Design review of a minibinder against an alphaproteobacterial aminotransferase domain protein

The starting design was a helical minibinder of 89 residues that laid its first three helices against the target, an aminotransferase class I/class II large domain-containing protein from Alphaproteobacteria. All structures were predicted, and the binding outcomes were computed from them rather than measured.

Target sequence, possibly one domain of the protein: MGLLAVVTIQDALAEFILSGAYLAHVRRMTRLYKGRRDRMLQALESEAGGRLTNDVPAGGMQLLARCRALSNDHQLSALLLDAGVVARPLSSLFFHKSKEQGLFLGFAAWNEKEIDRAARILGRIVS

Starting binder: GLADEIEQLLEKIRQFREEGEYELALLAVHFARLRAEQSDVPRRKRQIVIEQLVFAANRPQQVTGGPVTRESVDFMISVFEQVLRELRS

Co-folded model of the target and the binder:
């Protein structure tokens, strides 16, 4: 039985997950970007109101924005890119691309001006 | 359920790896984490799955500071395979 080789791979993953250094690092980054997450959510509420559903995984660096007006998230992604905002379409994650539509907003890499700009553009599109 | 969603995302991640779309693979990990958080999987199993997905998602961006690489995606695939084993045990 190749138990030792399998245990080494799985134990290395489990050991790293349980290590204090990794968890401490993740906690620091979560705290550092929480302000940007809160700013992004506030800006989206201000510019789009309740027209967007915004989901952020706990400690995540991406926000998934959805609404019924988003019928072609590839086209919207291209429009945002033309305005200098990089946002990737949710539909790329499905084999049946009409299944779900939305945009991943990478707010953790954005300063406050970029966050505000992204929210203004998205708010105009979904109004 | 969640296991079926994770399996479909794993297939997309393998496709992204072959296409060189490493950043899309990372987004698939983020989406899997979100779906696990929203799932009806029992809390104990759900927490294990989420922690594994957090590990897969954050390591390439936070440890290196550089772009997502093919090796980053290989690691994501190994984590998804483990997550599927956990969900189906």

The binder's first helix rested on target Leu93, Phe94 and Phe95. Its second set Phe31 among target Leu64, Leu90, Leu93, Phe94 and Phe104, then ran past the target loop at Pro57 and Ala58. Its third reached target Ile17, Tyr22, His25 and Met61. Each mutant was compared with the parent sequence, meaning the best design at that point.

1. For p.Lys12His + p.Phe55Leu, predicted binding was greatly weakened relative to the parent sequence. Binder Lys12 had lain against target Leu93, Phe94 and Phe95, and binder Phe55 against target Ile17 and Tyr22. The mutant could not be placed reliably. Shorter side chains may have lost nonpolar contact, but neither substitution was isolated.

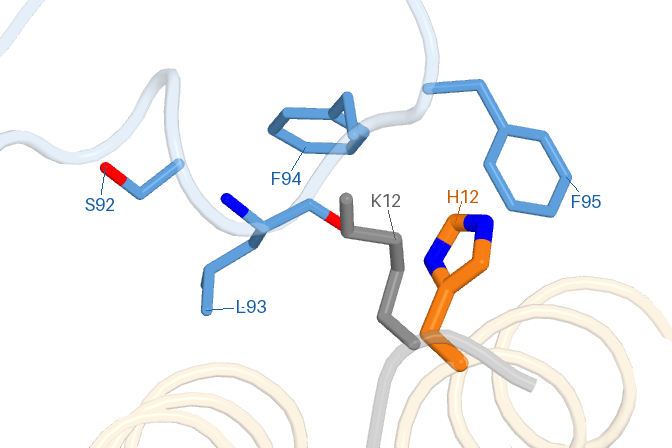
Binder p.Lys12His, with the old side chain in gray, the new in orange, and target Ser92, Leu93, Phe94 and Phe95 in blue. Only one of the repeated predictions is pictured each time, with dashes for its possible hydrogen bonds; some don't hold up in repeat predictions, and the text doesn't count them.

2. Adding p.Arg35His + p.Phe55Val was expected to make binding much weaker. Binder Arg35 had formed a salt bridge with target Glu100, close to the like charge of target Arg66. No dependable pose emerged. Losing that bridge, or the binder's aromatic ring beside target Ile17 and Tyr22, could have contributed.

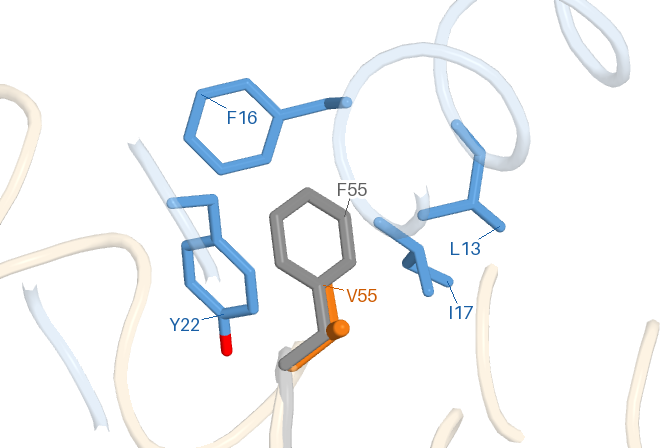
Binder p.Phe55Val, laid onto the earlier pose, with target Leu13, Phe16, Ile17 and Tyr22.

3. Following p.Gln52Leu + p.Asn58Gln, the binder was predicted to bind more tightly, and it became the parent sequence. On its third helix, Leu52 met target Leu13, where glutamine had lacked a steady partner. Binder Gln58 reached target Phe16 and His25, whereas asparagine had only grazed the surface. Added hydrophobicity and reach plausibly helped, in unknown shares.

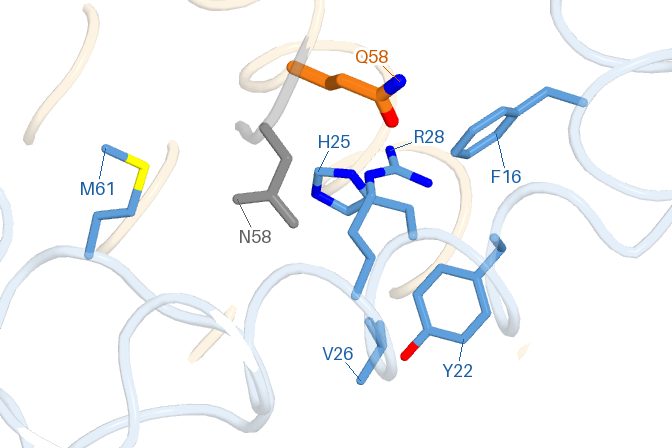
Binder p.Asn58Gln with target Phe16, Tyr22, His25, Val26, Arg28 and Met61.

4. On its own, p.Arg35His rendered the modelled binder far less potent at binding. No reliable pose remained, suggesting that this substitution could have sufficed to harm mutant 2. The contacts did not explain the loss: in this parent, binder Arg35 showed only a seemingly unfavorable closeness to target Arg66.

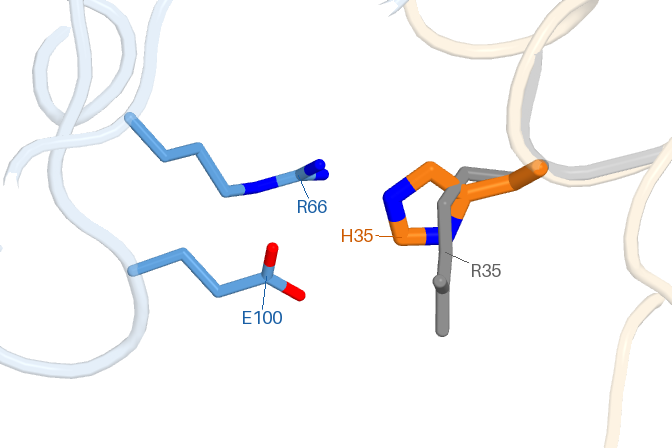
Binder p.Arg35His, laid onto the earlier pose, with target Arg66 and Glu100.

5. The p.Leu24Met + p.Val54Ile + p.Phe55Met + p.Gln58Lys form was predicted to grip about as tightly as the parent sequence and was not retained. Binder Met24 kept leucine's contact with target Arg88. The pose shifted, however, and binder positions 54, 55 and 58 lost their hold on the target's helical face, including Phe16, Tyr22 and His25. The contacts left unclear why this cost so little.

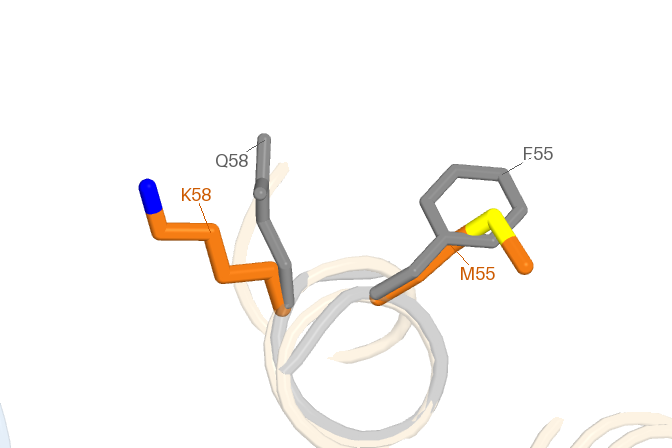
Binder p.Phe55Met + p.Gln58Lys, with the old binder laid onto the new pose and no target residue near enough to draw.

6. For p.Glu21Arg + p.Leu27Phe + p.Leu52Gln + p.Gln58Ala, computed binding was greatly weakened. Binder Leu27 had sat against target Gln62, Arg88 and Phe104, but Phe27 met target Ile17 and Tyr22 in a shifted pose. Binder Arg21 and Gln52 had no steady partners, and Ala58 only brushed target Gln62. The ring may have been too bulky for the original site, though the accompanying substitutions confounded that reading.

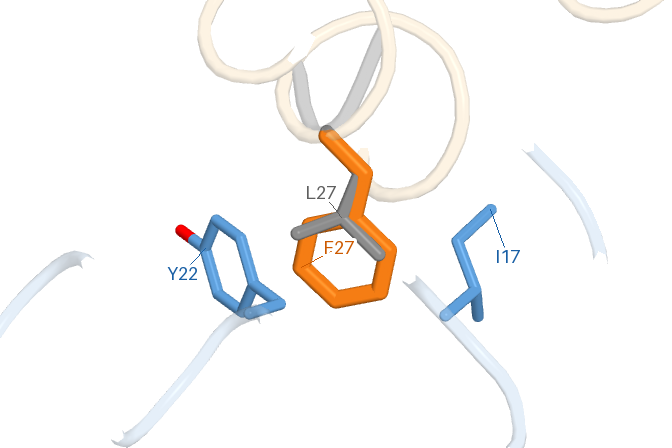
Binder p.Leu27Phe with target Ile17 and Tyr22, the old binder laid onto the new pose.

7. Adding p.Arg33Ile was expected to make binding tighter, and it was carried forward. Binder Ile33 gave up arginine's hydrogen bond to the backbone of target Ala58 and nestled against target Pro57 and Ala58, while binder Glu37 regained its bond to that backbone. A compact nonpolar side chain probably suited this loop better than a long, charged one.

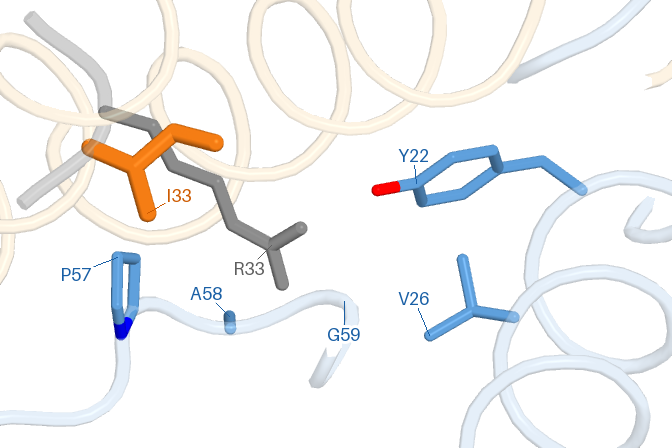
Binder p.Arg33Ile with target Tyr22, Val26, Pro57, Ala58 and Gly59.

8. Following p.Leu27Ala + p.Glu51Asp + p.Val54Ser + p.Gln62Glu, the binder was predicted to bind more tightly, giving a new parent sequence. Binder Ala27 touched only target Phe104, but its neighbors Glu23, Leu26 and Ala28 now reached target Arg88, Gln62 and Leu93, respectively, as though the helix had settled closer. Binder Asp51 lay against target Tyr22 and Leu23, and binder Ser54 hydrogen-bonded to the backbone of target Ala58. Binder Glu62 kept the hydrogen bond to target His25 and added a salt bridge with target Arg28. Both fit and polar pairing may have helped, and no substitution could be credited alone.

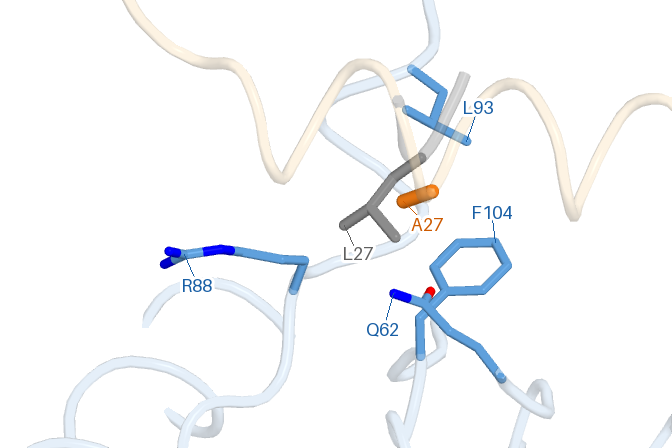
Binder p.Leu27Ala with target Gln62, Arg88, Leu93 and Phe104.

9. The substitution p.Phe31Tyr left the modelled binder about equally potent at binding and was not kept. Binder Tyr31 stayed among target Leu90, Leu93, Phe94 and Phe104 but lost target Leu64. The largely hydrophobic pocket apparently tolerated the hydroxyl without rewarding it.

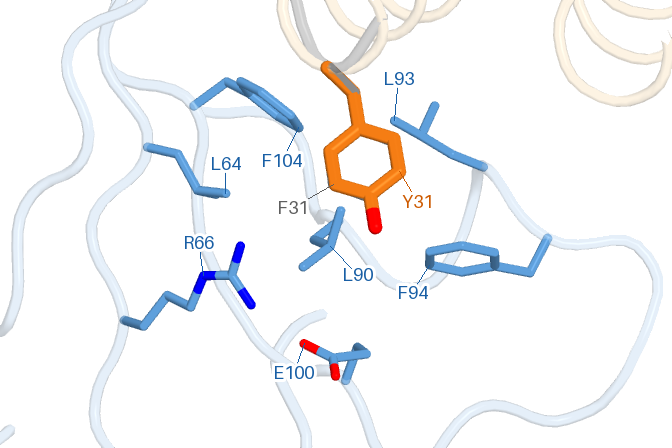
Binder p.Phe31Tyr with target Leu64, Leu90, Leu93, Phe94 and Phe104.

10. The p.Leu52Gln form was predicted to grip about as tightly, so leucine stayed. Either side chain lay against target Ile17 and Tyr22, suggesting that binder position 52 did not need to be strongly hydrophobic in this background.

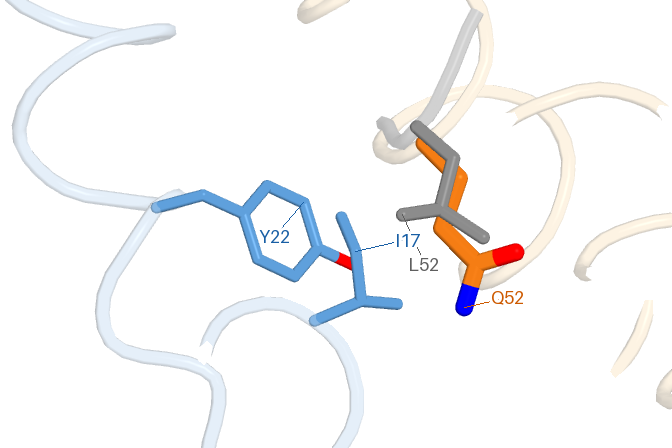
Binder p.Leu52Gln with target Ile17 and Tyr22.

11. For p.Leu34Val + p.Glu37Val, predicted binding was sharply weakened. Binder Val34 kept target Asp55 and Pro57 but fell short of target Leu64, which leucine had reached. Binder Val37 could not replace glutamate's hydrogen bond to the backbone of target Ala58. Either loss might have mattered, as might valine's poor fit to helices.

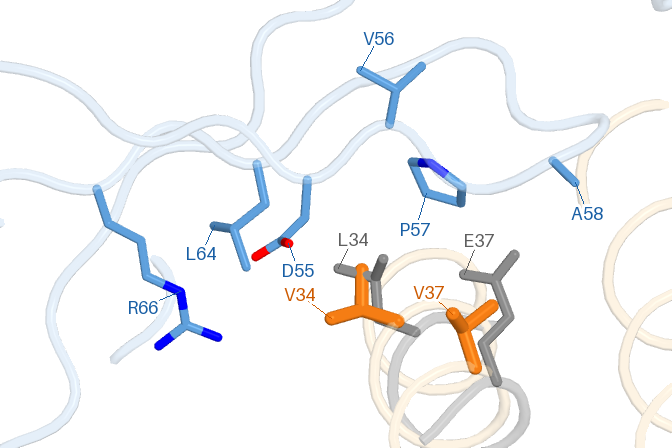
Binder p.Leu34Val + p.Glu37Val with target Asp55, Pro57, Ala58 and Leu64.

12. Adding p.Phe55Tyr was expected to make little difference to binding, and the parent sequence stood. Both rings lay among target Phe16, Tyr22, His25 and Val26, so the shared aromatic surface probably mattered more than the hydroxyl.

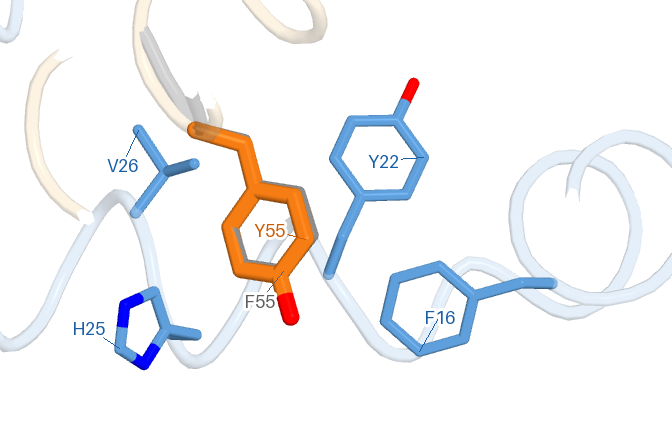
Binder p.Phe55Tyr with target Phe16, Tyr22, His25 and Val26.

13. Following p.Glu11Arg + p.Phe31Tyr, the binder was predicted to bind about as tightly as the parent sequence, which was retained. Binder position 11 touched target Phe95 with either charge, perhaps through the aliphatic stretch of the side chain. Binder Tyr31 again held the pocket except for target Leu64.

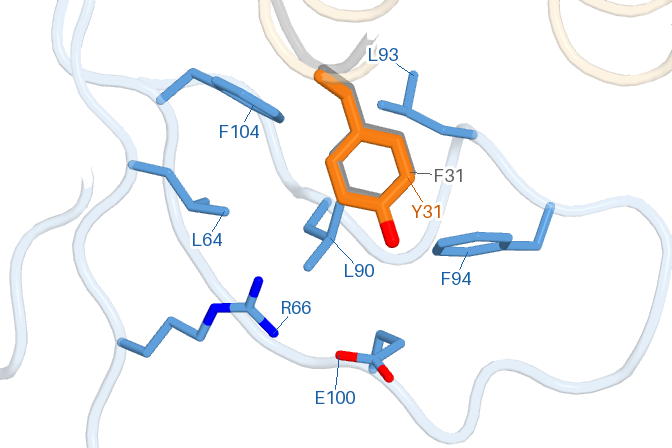
Binder p.Phe31Tyr with target Leu64, Arg66, Leu90, Leu93, Phe94, Glu100 and Phe104.

14. The substitution p.Leu24Phe left computed binding potency about equal and was not adopted. Binder Phe24 kept target Arg88 and Ser92 and added target Pro89, while binder Glu23 gained a salt bridge to target Arg88. The site seemed to have room for a ring without needing one.

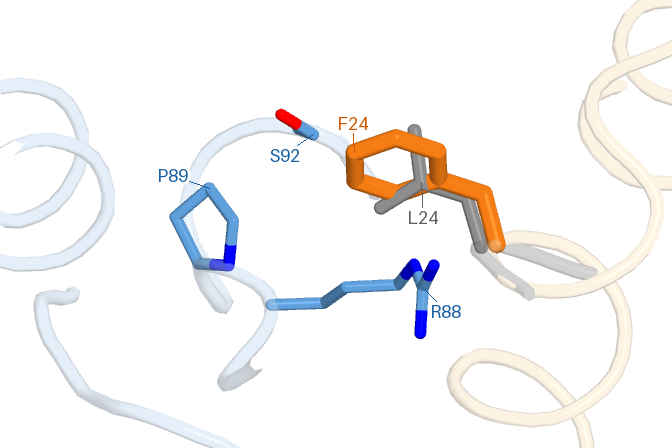
Binder p.Leu24Phe with target Arg88, Pro89 and Ser92.

15. The p.Glu23Asp form was modelled as gripping about as tightly, and glutamate stayed. Binder Asp23 preserved the contact with target Arg88 and formed a salt bridge with it. The cost of stripping water from the charges may have offset their attraction.

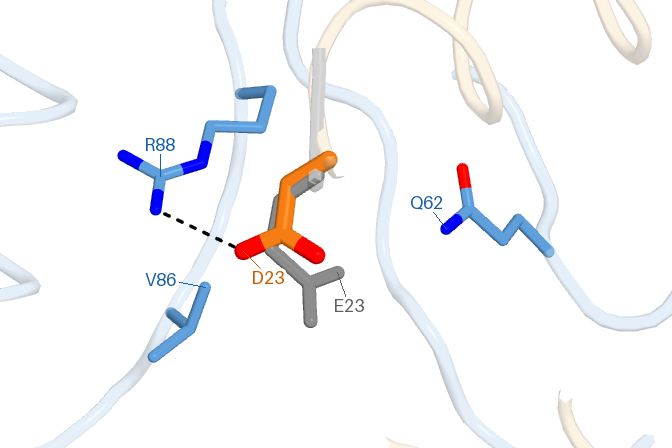
Binder p.Glu23Asp with target Gln62, Val86 and Arg88.

16. For p.Phe31Tyr + p.Leu34Ala, predicted binding was greatly weakened. Binder Tyr31 gained a hydrogen bond to target Glu100, but binder Ala34 lost target Asp55 and Leu64 and only skimmed target Pro57. Since p.Phe31Tyr alone had been neutral, shortening Leu34 was the likely cause, consistent with mutant 11.

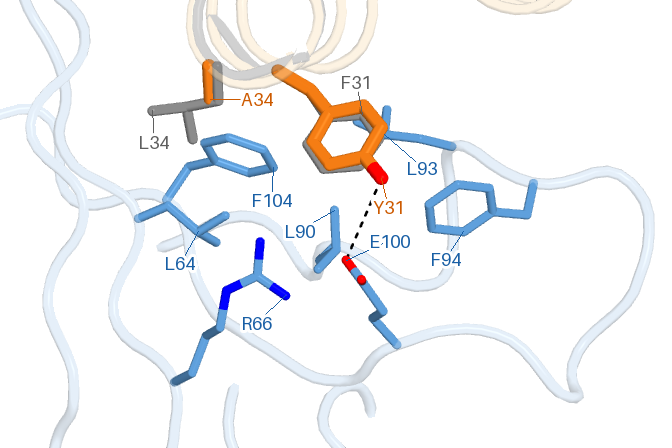
Binder p.Phe31Tyr + p.Leu34Ala with target Leu64, Leu90, Leu93, Phe94, Glu100 and Phe104.

Mutant 8 was the best design overall, with a confidently modelled interface and far better predicted binding than the start. It carried p.Leu27Ala + p.Arg33Ile + p.Glu51Asp + p.Gln52Leu + p.Val54Ser + p.Asn58Gln + p.Gln62Glu.

Final binder: GLADEIEQLLEKIRQFREEGEYELALAAVHFAILRAEQSDVPRRKRQIVIDLLSFAAQRPQEVTGGPVTRESVDFMISVFEQVLRELRS

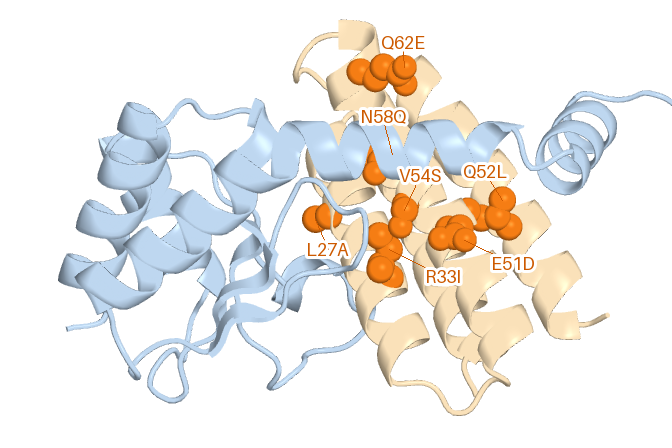
The final complex, with the target pale blue, the binder pale orange and side chains that differ from the start as orange spheres.

The predictions favored a nonpolar face on the binder's second helix: an aromatic ring at 31 in the pocket around target Phe94 and Phe104, leucine at 34 spanning target Pro57 and Leu64, and isoleucine at 33 against the target's Pro57 loop. On the third helix they accepted phenylalanine or tyrosine at 55 beside target Tyr22. With support only from combined substitutions, they also favored a small binder residue at 27, hydrogen bonds from binder Glu37, Ser54 and Gln58 to the target backbone at Ala58 and Gly59, and an acid at binder 62 facing target Arg28. Binder positions 11, 23, 24 and 52 tolerated the alternatives tried in the final background. The binder changes to avoid were histidine at 35 and shorter side chains at 34, and, less certainly, phenylalanine at 27, histidine at 12, valine at 37, and leucine or valine at 55.